The surface of this bacterial mRNA interferase poses a mixed chemical problem. Arginine-rich loops lie beside a strand in which charged and aliphatic side chains are interspersed, so an antibody has to satisfy a lot of positive charge while also covering nonpolar atoms. All the structures and binding effects here are inferred by computation, and none has been observed.

The target sequence: MLNSGDVVTLDLGPPSGREAGRRRPAVVVTAERLLETSPSVVHVVPLTTTLRGFGSEVAIEPDGSNGLRRPSAAQCQHVRAVSIDRVDRIVGNVGSIVLAEIRETLGLILDIPS

The starting antibody Fv: VH: QVQLVQSGAEVKKPGESVKVSCKASGYTFTDLSIHWVRQAPGQGLEWMGWILALYGRTQYNEKFKGRVTITADKSTSTAYMELSSLRSEDTAVYYCARDYHGLDYWGQGTTVTVSS VL: DIQMTQSPSSLSASVGDRVTITCKASQNIDYDLAWYQQKPGKAPKLLISSADYLESGVPSRFSGSGSGTDFTLTISSLQPEDFATYFCQQDDTDPFTFGQGTKVEIK

Computed backbone of the complex, before any changes:
């Protein structure tokens, strides 16, 4: 089962599920309670190693638990839905503090009242 | 301790199929993909495909063109690779390997000999 | 498919030599490059992942460098146990292709 905050790699390429696409890291941001229903679609925030310092991005340092090998940024402005069938590995979890920061940033982007 | 244990050597005739097992232990089997890699005698490494057991998602090297089937049994933490319509050039050592930022743990290899 | 080309195909060197093996990808693979050591009759062993990350238990004389298309494995002071064949592999885009290998022989 996927969990909120999981760091995954997945194919974000063309819609054909059998054709090779580039492996891309991402953070699962779907609510844990929805993940418990074993959904076919989940919500992810892509990660990049291109560190631009944008306010829509959350910086994440490697920490032994999150499975990252390089400093990365969660690009909250690029949040998207993907089929769980695109996941090819789960390498770690960002933890509750970083997940909360990502969700706060998503809330700002989506104009959600706090 | 992470360990991948493969089934024993096989001798097959052309046209037959072979199914190699790979039992994983020491980690959460469903979190990481299992890759299959073969090596013909005196040759380099050839990637065959992978499976993520959590969702049964697979990817195959098109070279094998529907001859390879990779499956997994979550209840026994075991991956399988079946190669059909065997030819003499399929004689090789077949490895399974776990993928965590690269193939960090490998099975011991399974020698498959296809003789006419 | 991404072609991975290693150079040289083989080399002979003395104990204590600095050895450099290169791997060139046919397209940009960022840092998604691993190096493996394989001794006769054995499964490959992962040495370096993500281009430059030294795996646990691997001697510090091994190092990796590069990004994009050009990558290098360096053995700073060759030891007798380093007699082996070395492979690079890209893990950016399916199929996850290997280089053809570099055989290192001790003089």
């Amino acid at each position: 089962m996927l969990n909120s905050g999981d760091v995954v790699t997945l194919d974000l390429g063309p819609p054909s599920g059998r054709e090779a696409g580039r492996r891309r890291p991402a953070v699962v941001v779907t609510a844990e309670r929805l993940l418990e229903t074993s959904p076919s679609v989940v919500h992810v925030v892509p990660l990049t190693t291109t560190l631009r310092g944008f306010g829509s991005e959350v910086a994440i340092e490697p920490d032994g638990s999150n499975g990252l090998r390089r400093p990365s940024a969660a690009q909250c402005q690029h949040v998207r839905a993907v089929s769980i069938d695109r996941v090819d590995r789960i390498v770690g979890n960002v933890g509750s503090i970083v997940l909360a920061e990502i969700r706060e940033t998503l809330g700002l982007i989506l104009d959600i009242p706090s | 301790q992470v360990q991948l244990v493969q089934s024993g050597a096989e001798v097959k005739k052309p046209g037959e199929s072979v199914k190699v097992s790979c039992k994983a232990s020491g980690y959460t089997f469903t979190d990481l993909s299992i890759h299959w890699v073969r090596q013909a005698p005196g040759q380099g490494l050839e990637w065959m495909g992978w499976i993520l057991a959590l969702y049964g998602r697979t990817q195959y090297n098109e070279k094998f063109k529907g001859r390879v089937t990779i499956t997994a049994d979550k209840s026994t933490s075991t991956a399988y690779m079946e190669l059909s319509s065997l030819r003499s050039e399929d004689t090789a050592v077949y490895y399974c390997a776990r993928d965590y930022h690269g193939l960090d743990y490998w099975g011991q290899g399974t020698t498959v000999t296809v003789s006419s | 498919d991404i072609q991975m080309t290693q150079s040289p195909s083989s080399l002979s060197a003395s104990v204590g030599d600095r050895v450099t093996i290169t791997c060139k990808a046919s397209q940009n693979i960022d840092y998604d490059l691993a190096w493996y050591q394989q001794k006769p009759g054995k499964a490959p062993k992962l040495l370096i992942s993500s281009a430059d990350y030294l795996e646990s238990g691997v001697p510090s004389r091994f190092s990796g460098s590069g990004s994009g298309t050009d990558f290098t494995l360096t053995i700073s002071s060759l030891q007798p146990e380093d007699f082996a064949t070395y492979f690079c592999q890209q893990d950016d885009t399916d199929p996850f292709t290997f280089g053809q290998g570099t055989k290192v022989e001790i003089k």

Numbering runs sequentially along each chain, without an antibody numbering scheme. In the starting model, heavy-chain CDR-H2 covers the target from Ile84 to Asp88, while heavy-chain Asp99 and several light-chain carboxylates pair with target arginines. Each mutant is built on, and compared with, the working design, meaning the best so far.

## Mutant 1: heavy-chain R57K

Arg57, in CDR-H2, lies against target Asp85 and Arg86 and hydrogen-bonds to the Asp85 backbone. Taken on its own, R57K appears to be binding-neutral in the prediction. Lysine keeps only the contact with Asp85, which suggests that the guanidinium's hydrogen bond is worth little. The working design keeps arginine.

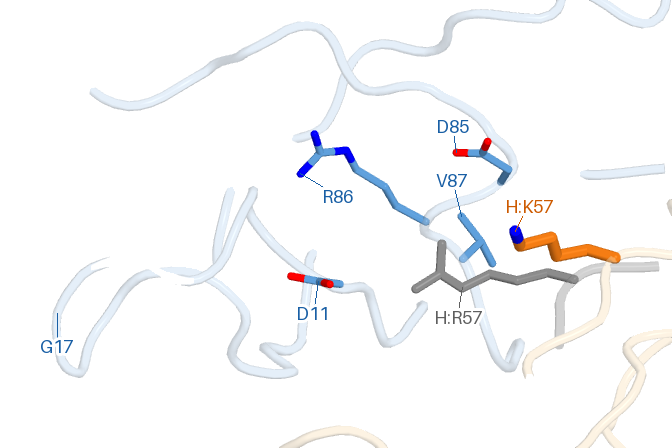
Heavy-chain R57K near target Asp85 and Arg86, with the old side chain gray, the new one orange and target residues blue. Here and below, any dashes link polar atoms that lie close in one sampled model; the text follows the consensus of the predictions, so the two can differ.

## Mutant 2: heavy-chain R57Y + light-chain D94I

Arg57 changes again, together with Asp94 of CDR-L3, which only grazes target Ala20 and Gly21. With both mutations applied, predicted binding is maintained. Tyr57 still covers Asp85 and Arg86, trading the backbone hydrogen bond for one to target Asp11. Ile94 settles against Gly21 and forms a main-chain hydrogen bond with it. These gains and losses may cancel, and neither mutation is kept.

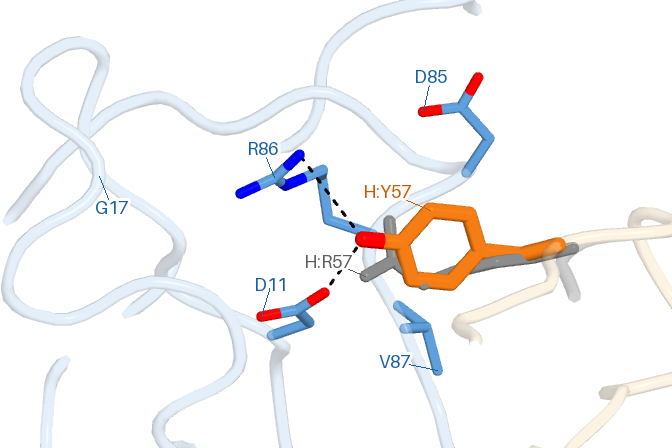
Heavy-chain R57Y beside target Asp11, Asp85 and Arg86.

## Mutant 3: heavy-chain L52F

Leu52, in CDR-H2, rests on target Val87 and Asp88. Binding-wise, the L52F variant is predicted to be improved. Phenylalanine keeps those neighbors and extends along the strand to Arg89 and Ile90, its broad ring probably covering surface that leucine cannot reach. This becomes the working design.

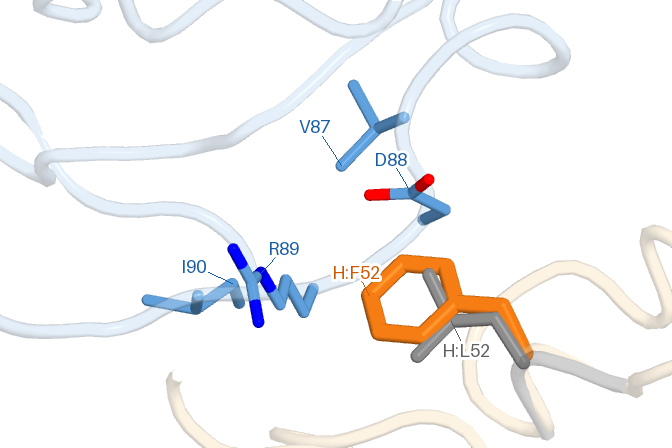
Heavy-chain L52F against target Val87, Asp88, Arg89 and Ile90.

## Mutant 4: light-chain I29M + Y31F

In CDR-L1, Ile29 has no persistent target contact, and Tyr31 leans on target Arg70. The pair likely leaves complex formation unaffected, according to the model. Met29 just brushes Arg22, Phe31 still meets Arg70, and heavy-chain Leu32 picks up contact with Arg89. The hydroxyl at 31 looks dispensable, but neither mutation is carried forward.

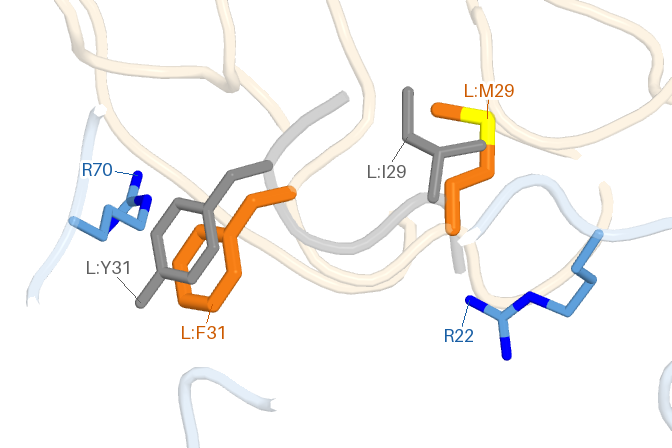
Light-chain I29M + Y31F with target Arg22 and Arg70.

## Mutant 5: heavy-chain Y55N + H101Y

Consider Tyr55, which covers target Leu2 and Ile84, and His101 of CDR-H3, which touches Arg69 and hydrogen-bonds to the Gly67 backbone. With both replaced, predicted affinity is sharply lowered. No reliable bound arrangement emerges, so there are no new contacts to read and this mutant alone cannot assign the blame. It is discarded.

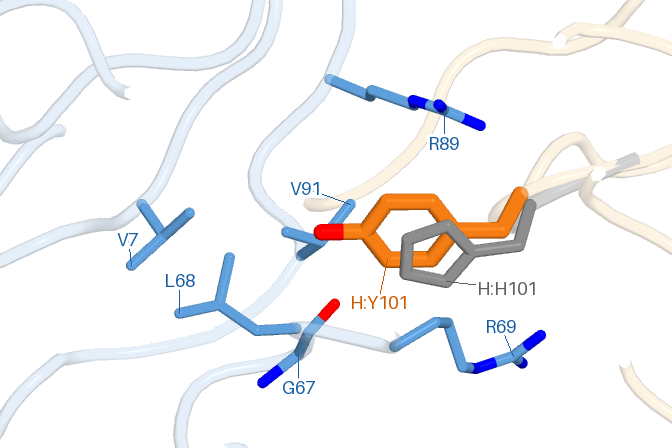
Heavy-chain H101Y, laid onto the earlier design's pose, near target Gly67, Leu68 and Arg69.

## Mutant 6: heavy-chain S33Y

Ser33, in CDR-H1, sits at the edge of contact with target Arg23, Asp88 and Arg89. Taken alone, S33Y appears to disfavor predicted binding strongly. Tyrosine hydrogen-bonds to Arg23 and Asp88, and new salt bridges join heavy-chain Arg57 to Asp88 and light-chain Asp94 to Arg23. However, heavy-chain Trp50 loses Asp88, and heavy-chain Asp99 loses its salt bridge to Arg23. The ring probably crowds out better interactions than it supplies, and serine stays.

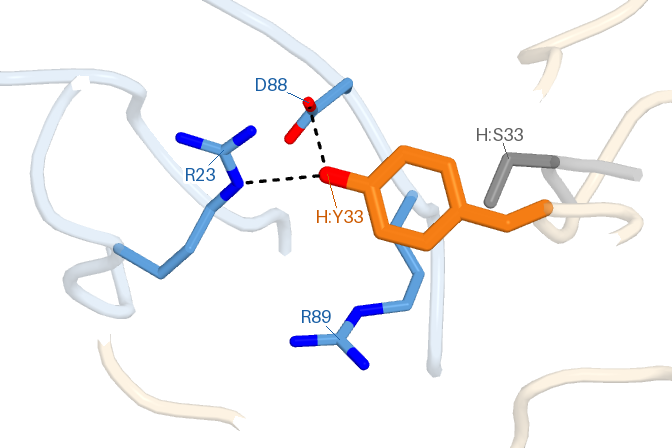
Heavy-chain S33Y among target Arg23, Asp88 and Arg89.

## Mutant 7: heavy-chain F52V

Phe52 spans the target from Val87 to Ile90. With F52V applied, binding is expected to be greatly reduced. Valine reaches only Asp88, and light-chain Asp92 loses both its main-chain hydrogen bond to Arg23 and its salt bridge to Arg24. Losses so far away suggest that the ring helps seat the whole Fv. Phenylalanine is retained.

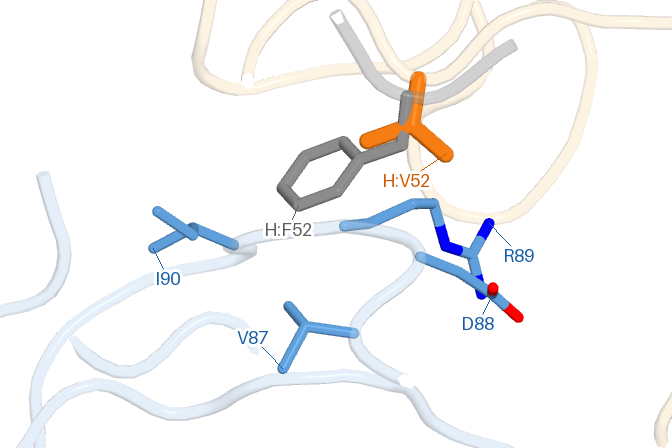
Heavy-chain F52V facing target Val87 through Ile90.

## Mutant 8: heavy-chain F52I + light-chain F96L

This mutant replaces Phe52, on that same strand, and Phe96 of CDR-L3, which lies against target Arg23. In binding terms, the variant is predicted to be impaired. Ile52 contacts only Asp88, and Leu96 hardly reaches Arg23. Both aliphatic side chains cover less than the rings did, and either could contribute, though it is unclear why the penalty is milder than with valine. Neither is adopted.

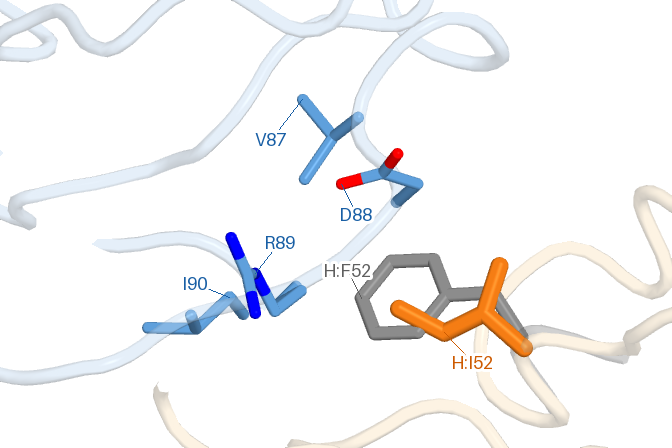
Heavy-chain F52I alongside target Val87, Asp88, Arg89 and Ile90.

## Mutant 9: heavy-chain Y55N

Here Tyr55, the cover for target Leu2 and Ile84, changes by itself. The prediction is that Y55N leaves complex formation about as favorable as before. Asparagine hydrogen-bonds to the backbone of Ile84 and Val87, plausibly compensating for the lost nonpolar contact. That points to H101Y, alone or in combination, as the trouble in mutant 5. The working design keeps Tyr55.

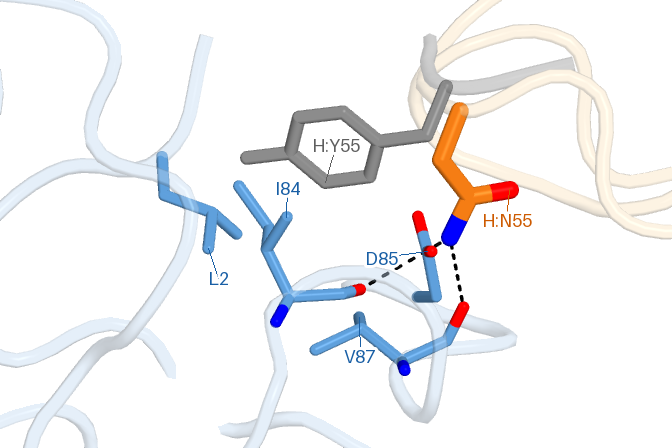
Heavy-chain Y55N near target Leu2, Ile84 and Val87.

## Mutant 10: heavy-chain F52L + H101N

Now consider returning the strand-covering Phe52 to leucine while replacing His101, the partner of target Gly67 and Arg69. Relative to the working design, computed affinity falls steeply, and the model cannot place the antibody with confidence. Losing the ring probably contributes, but the starting design docked with leucine, so the reversion alone is an incomplete explanation. The pair is dropped.

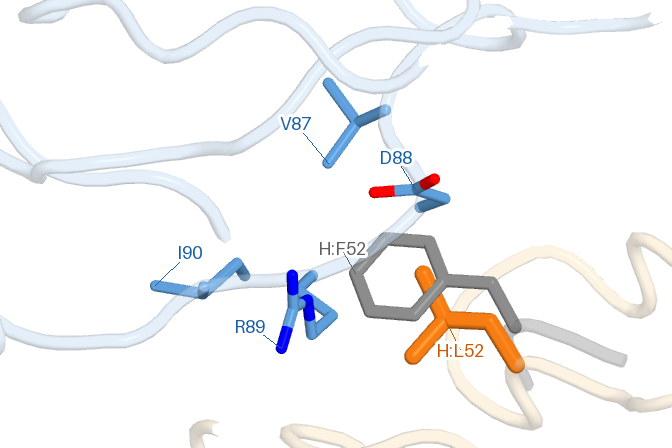
Heavy-chain F52L with target Val87 through Ile90.

## Mutant 11: heavy-chain D31R + H101N

Asp31, in CDR-H1, makes a main-chain hydrogen bond to target Ile90, while His101 engages Gly67 and Arg69. Taken together, these mutations appear to favor binding in the model. Arg31 keeps that hydrogen bond and also lies against Ile90. Asn101 preserves histidine's contacts, and light-chain Ser50 gains contact with Arg69. Arginine's long side chain may supply useful packing, though the credit cannot be divided. Asparagine is evidently acceptable at 101 in this setting, with Phe52 present. Both mutations enter the working design.

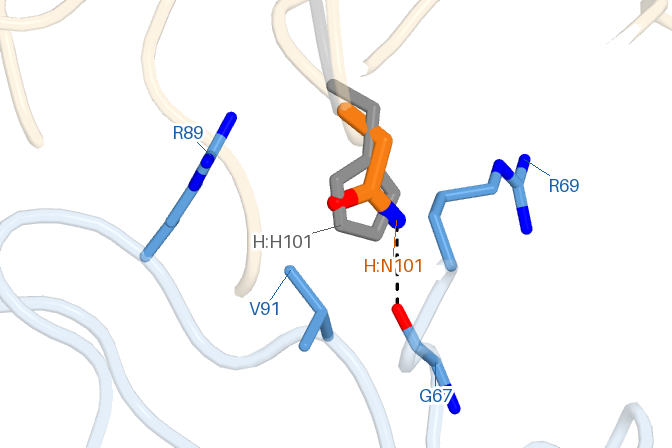
Heavy-chain H101N near target Gly67 and Arg69.

## Mutant 12: light-chain D94L + P95S

Asp94 skims target Ala20 and Gly21, and Pro95 makes no lasting contact. With this pair applied, predicted binding is enhanced. Leu94 nestles against Asp11, Gly21 and Arg23 and forms a main-chain hydrogen bond to Gly21, while Ser95 only grazes Ala20. Light-chain Asp91 gains a salt bridge and a hydrogen bond to Arg23, although heavy-chain Tyr100 loses its bond to the Val91 backbone.

Ile94 made the same Gly21 bond in mutant 2 without a net benefit, so leucine's wider contact, or a loop relaxed by removing proline, may be what matters. Both mutations are kept.

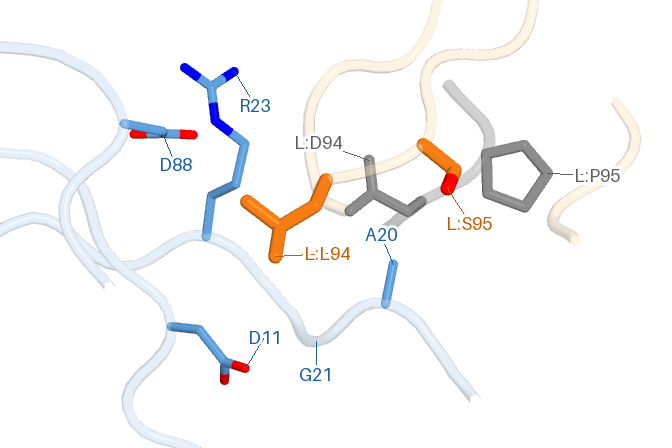
Light-chain D94L + P95S beside target Asp11, Ala20, Gly21 and Arg23.

## Mutant 13: heavy-chain Y100F + light-chain Y53I

Tyr100, in CDR-H3, rests on target Val91 and hydrogen-bonds through its backbone to Arg89. Tyr53, in CDR-L2, flanks Arg69. As for binding, this variant is predicted to be severely impaired. Phe100 and Ile53 still touch Val91 and Arg69 respectively, but the Arg89 hydrogen bond disappears, as does light-chain Ser50's contact with Arg69. These modest changes do not fully explain so large a drop. Both tyrosines stay.

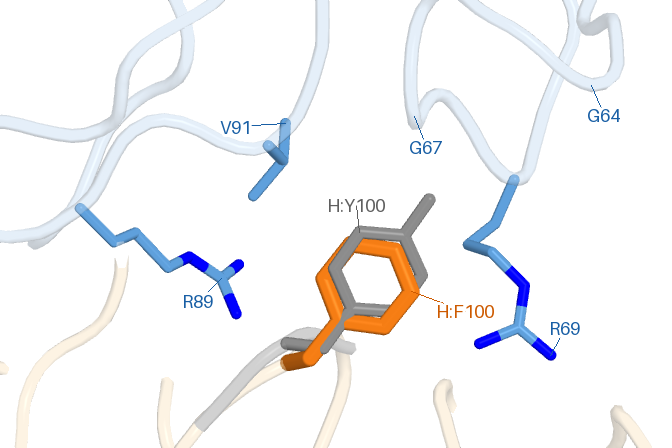
Heavy-chain Y100F near target Arg69, Arg89 and Val91.

## Mutant 14: heavy-chain Y55D + light-chain F96S

Tyr55 covers target Leu2 and Ile84, and Phe96 backs Arg23. Replacing both is predicted to disfavor complex formation strongly, and no dependable pose results. Since asparagine is tolerated at 55, the cause may be a negative charge near backbone carbonyls and nonpolar groups, the loss of the ring beside Arg23, or both. The working design is unchanged.

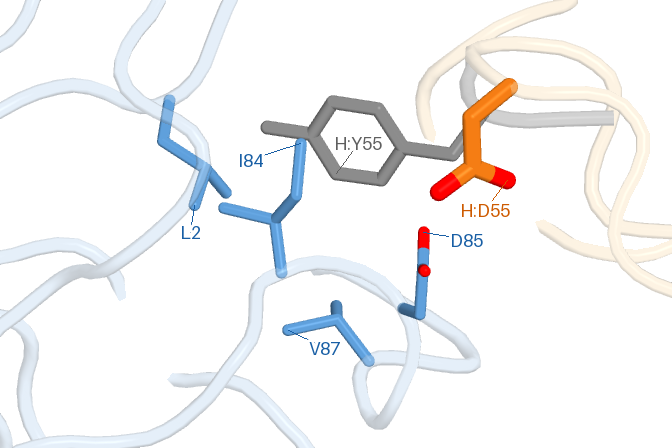
Heavy-chain Y55D, laid onto the earlier design's pose, near target Leu2, Ile84, Asp85 and Val87.

## Mutant 15: heavy-chain F52Y + light-chain Y31E

Consider changing Phe52, along target Val87 to Ile90, together with Tyr31, against Arg70. Predicted affinity is lowered. Tyr52 no longer contacts Ile90, and Glu31 touches Arg70 without forming a salt bridge. Heavy-chain Tyr100 regains its bond to the Val91 backbone, but heavy-chain Arg57 loses packing with Asp85, and light-chain Asp91 its salt bridge to Arg23. The added hydroxyl may sit poorly near Ile90, or Arg70 may prefer a ring. Neither mutation is kept.

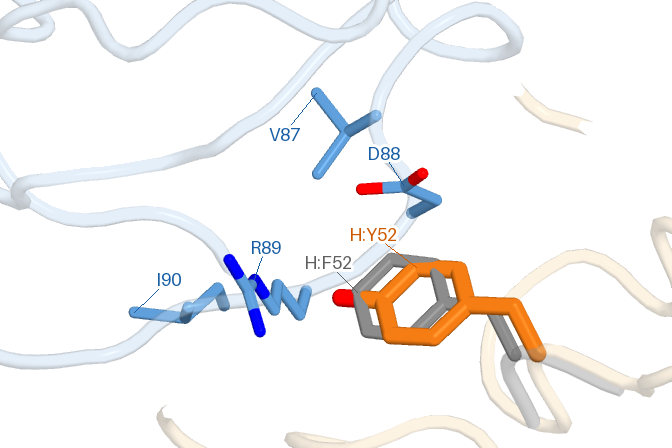
Heavy-chain F52Y against target Val87 through Ile90.

## What this target asks of a binder

The best design is mutant 12, carrying heavy-chain D31R + L52F + H101N and light-chain D94L + P95S. Its predicted binding is far better than the starting design's, and its interface is confidently modelled, with heavy-chain Arg31 now also forming a salt bridge to target Asp6.

Its sequence: VH: QVQLVQSGAEVKKPGESVKVSCKASGYTFTRLSIHWVRQAPGQGLEWMGWIFALYGRTQYNEKFKGRVTITADKSTSTAYMELSSLRSEDTAVYYCARDYNGLDYWGQGTTVTVSS VL: DIQMTQSPSSLSASVGDRVTITCKASQNIDYDLAWYQQKPGKAPKLLISSADYLESGVPSRFSGSGSGTDFTLTISSLQPEDFATYFCQQDDTLSFTFGQGTKVEIK

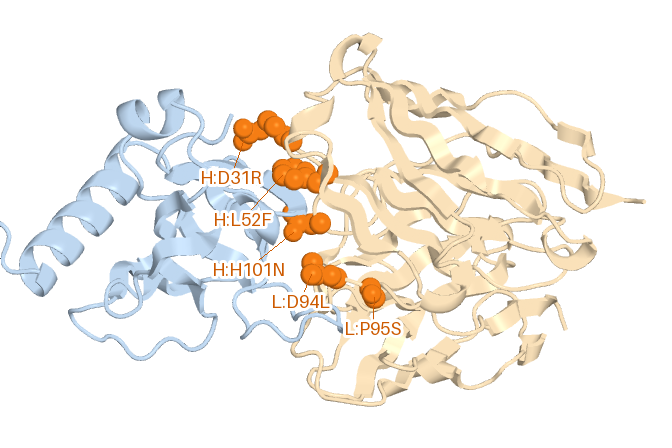
The final complex, with the target pale blue, the binder pale orange and side chains that differ from the start as orange spheres.

The predictions favor phenylalanine at heavy-chain 52, covering target Val87 to Ile90, and this is the only improvement traced to a single mutation. They also favor heavy-chain Arg31 with Asn101, and light-chain Leu94 with Ser95, each supported only as a pair.

The target's arginines are met by carboxylates: heavy-chain Asp99 at Arg23 and Arg89, light-chain Asp30, Asp91 and Asp92 across Arg22 to Arg24, and light-chain Asp52 and Glu55 at Arg70 and Arg69. These were not mutated, so their importance is inferred from the structures. Heavy-chain Tyr100 and light-chain Tyr31, Tyr53 and Phe96 are best left aromatic, with the tyrosines at 100 and 53 keeping their hydroxyls, though the evidence comes from double mutants.

Heavy-chain 57 seems permissive, and heavy-chain 55 accepts tyrosine or asparagine. The predictions argue against aliphatic residues at heavy-chain 52, against bulk at heavy-chain 33 and probably 101, and against assuming that another carboxylate will help just because an arginine is near.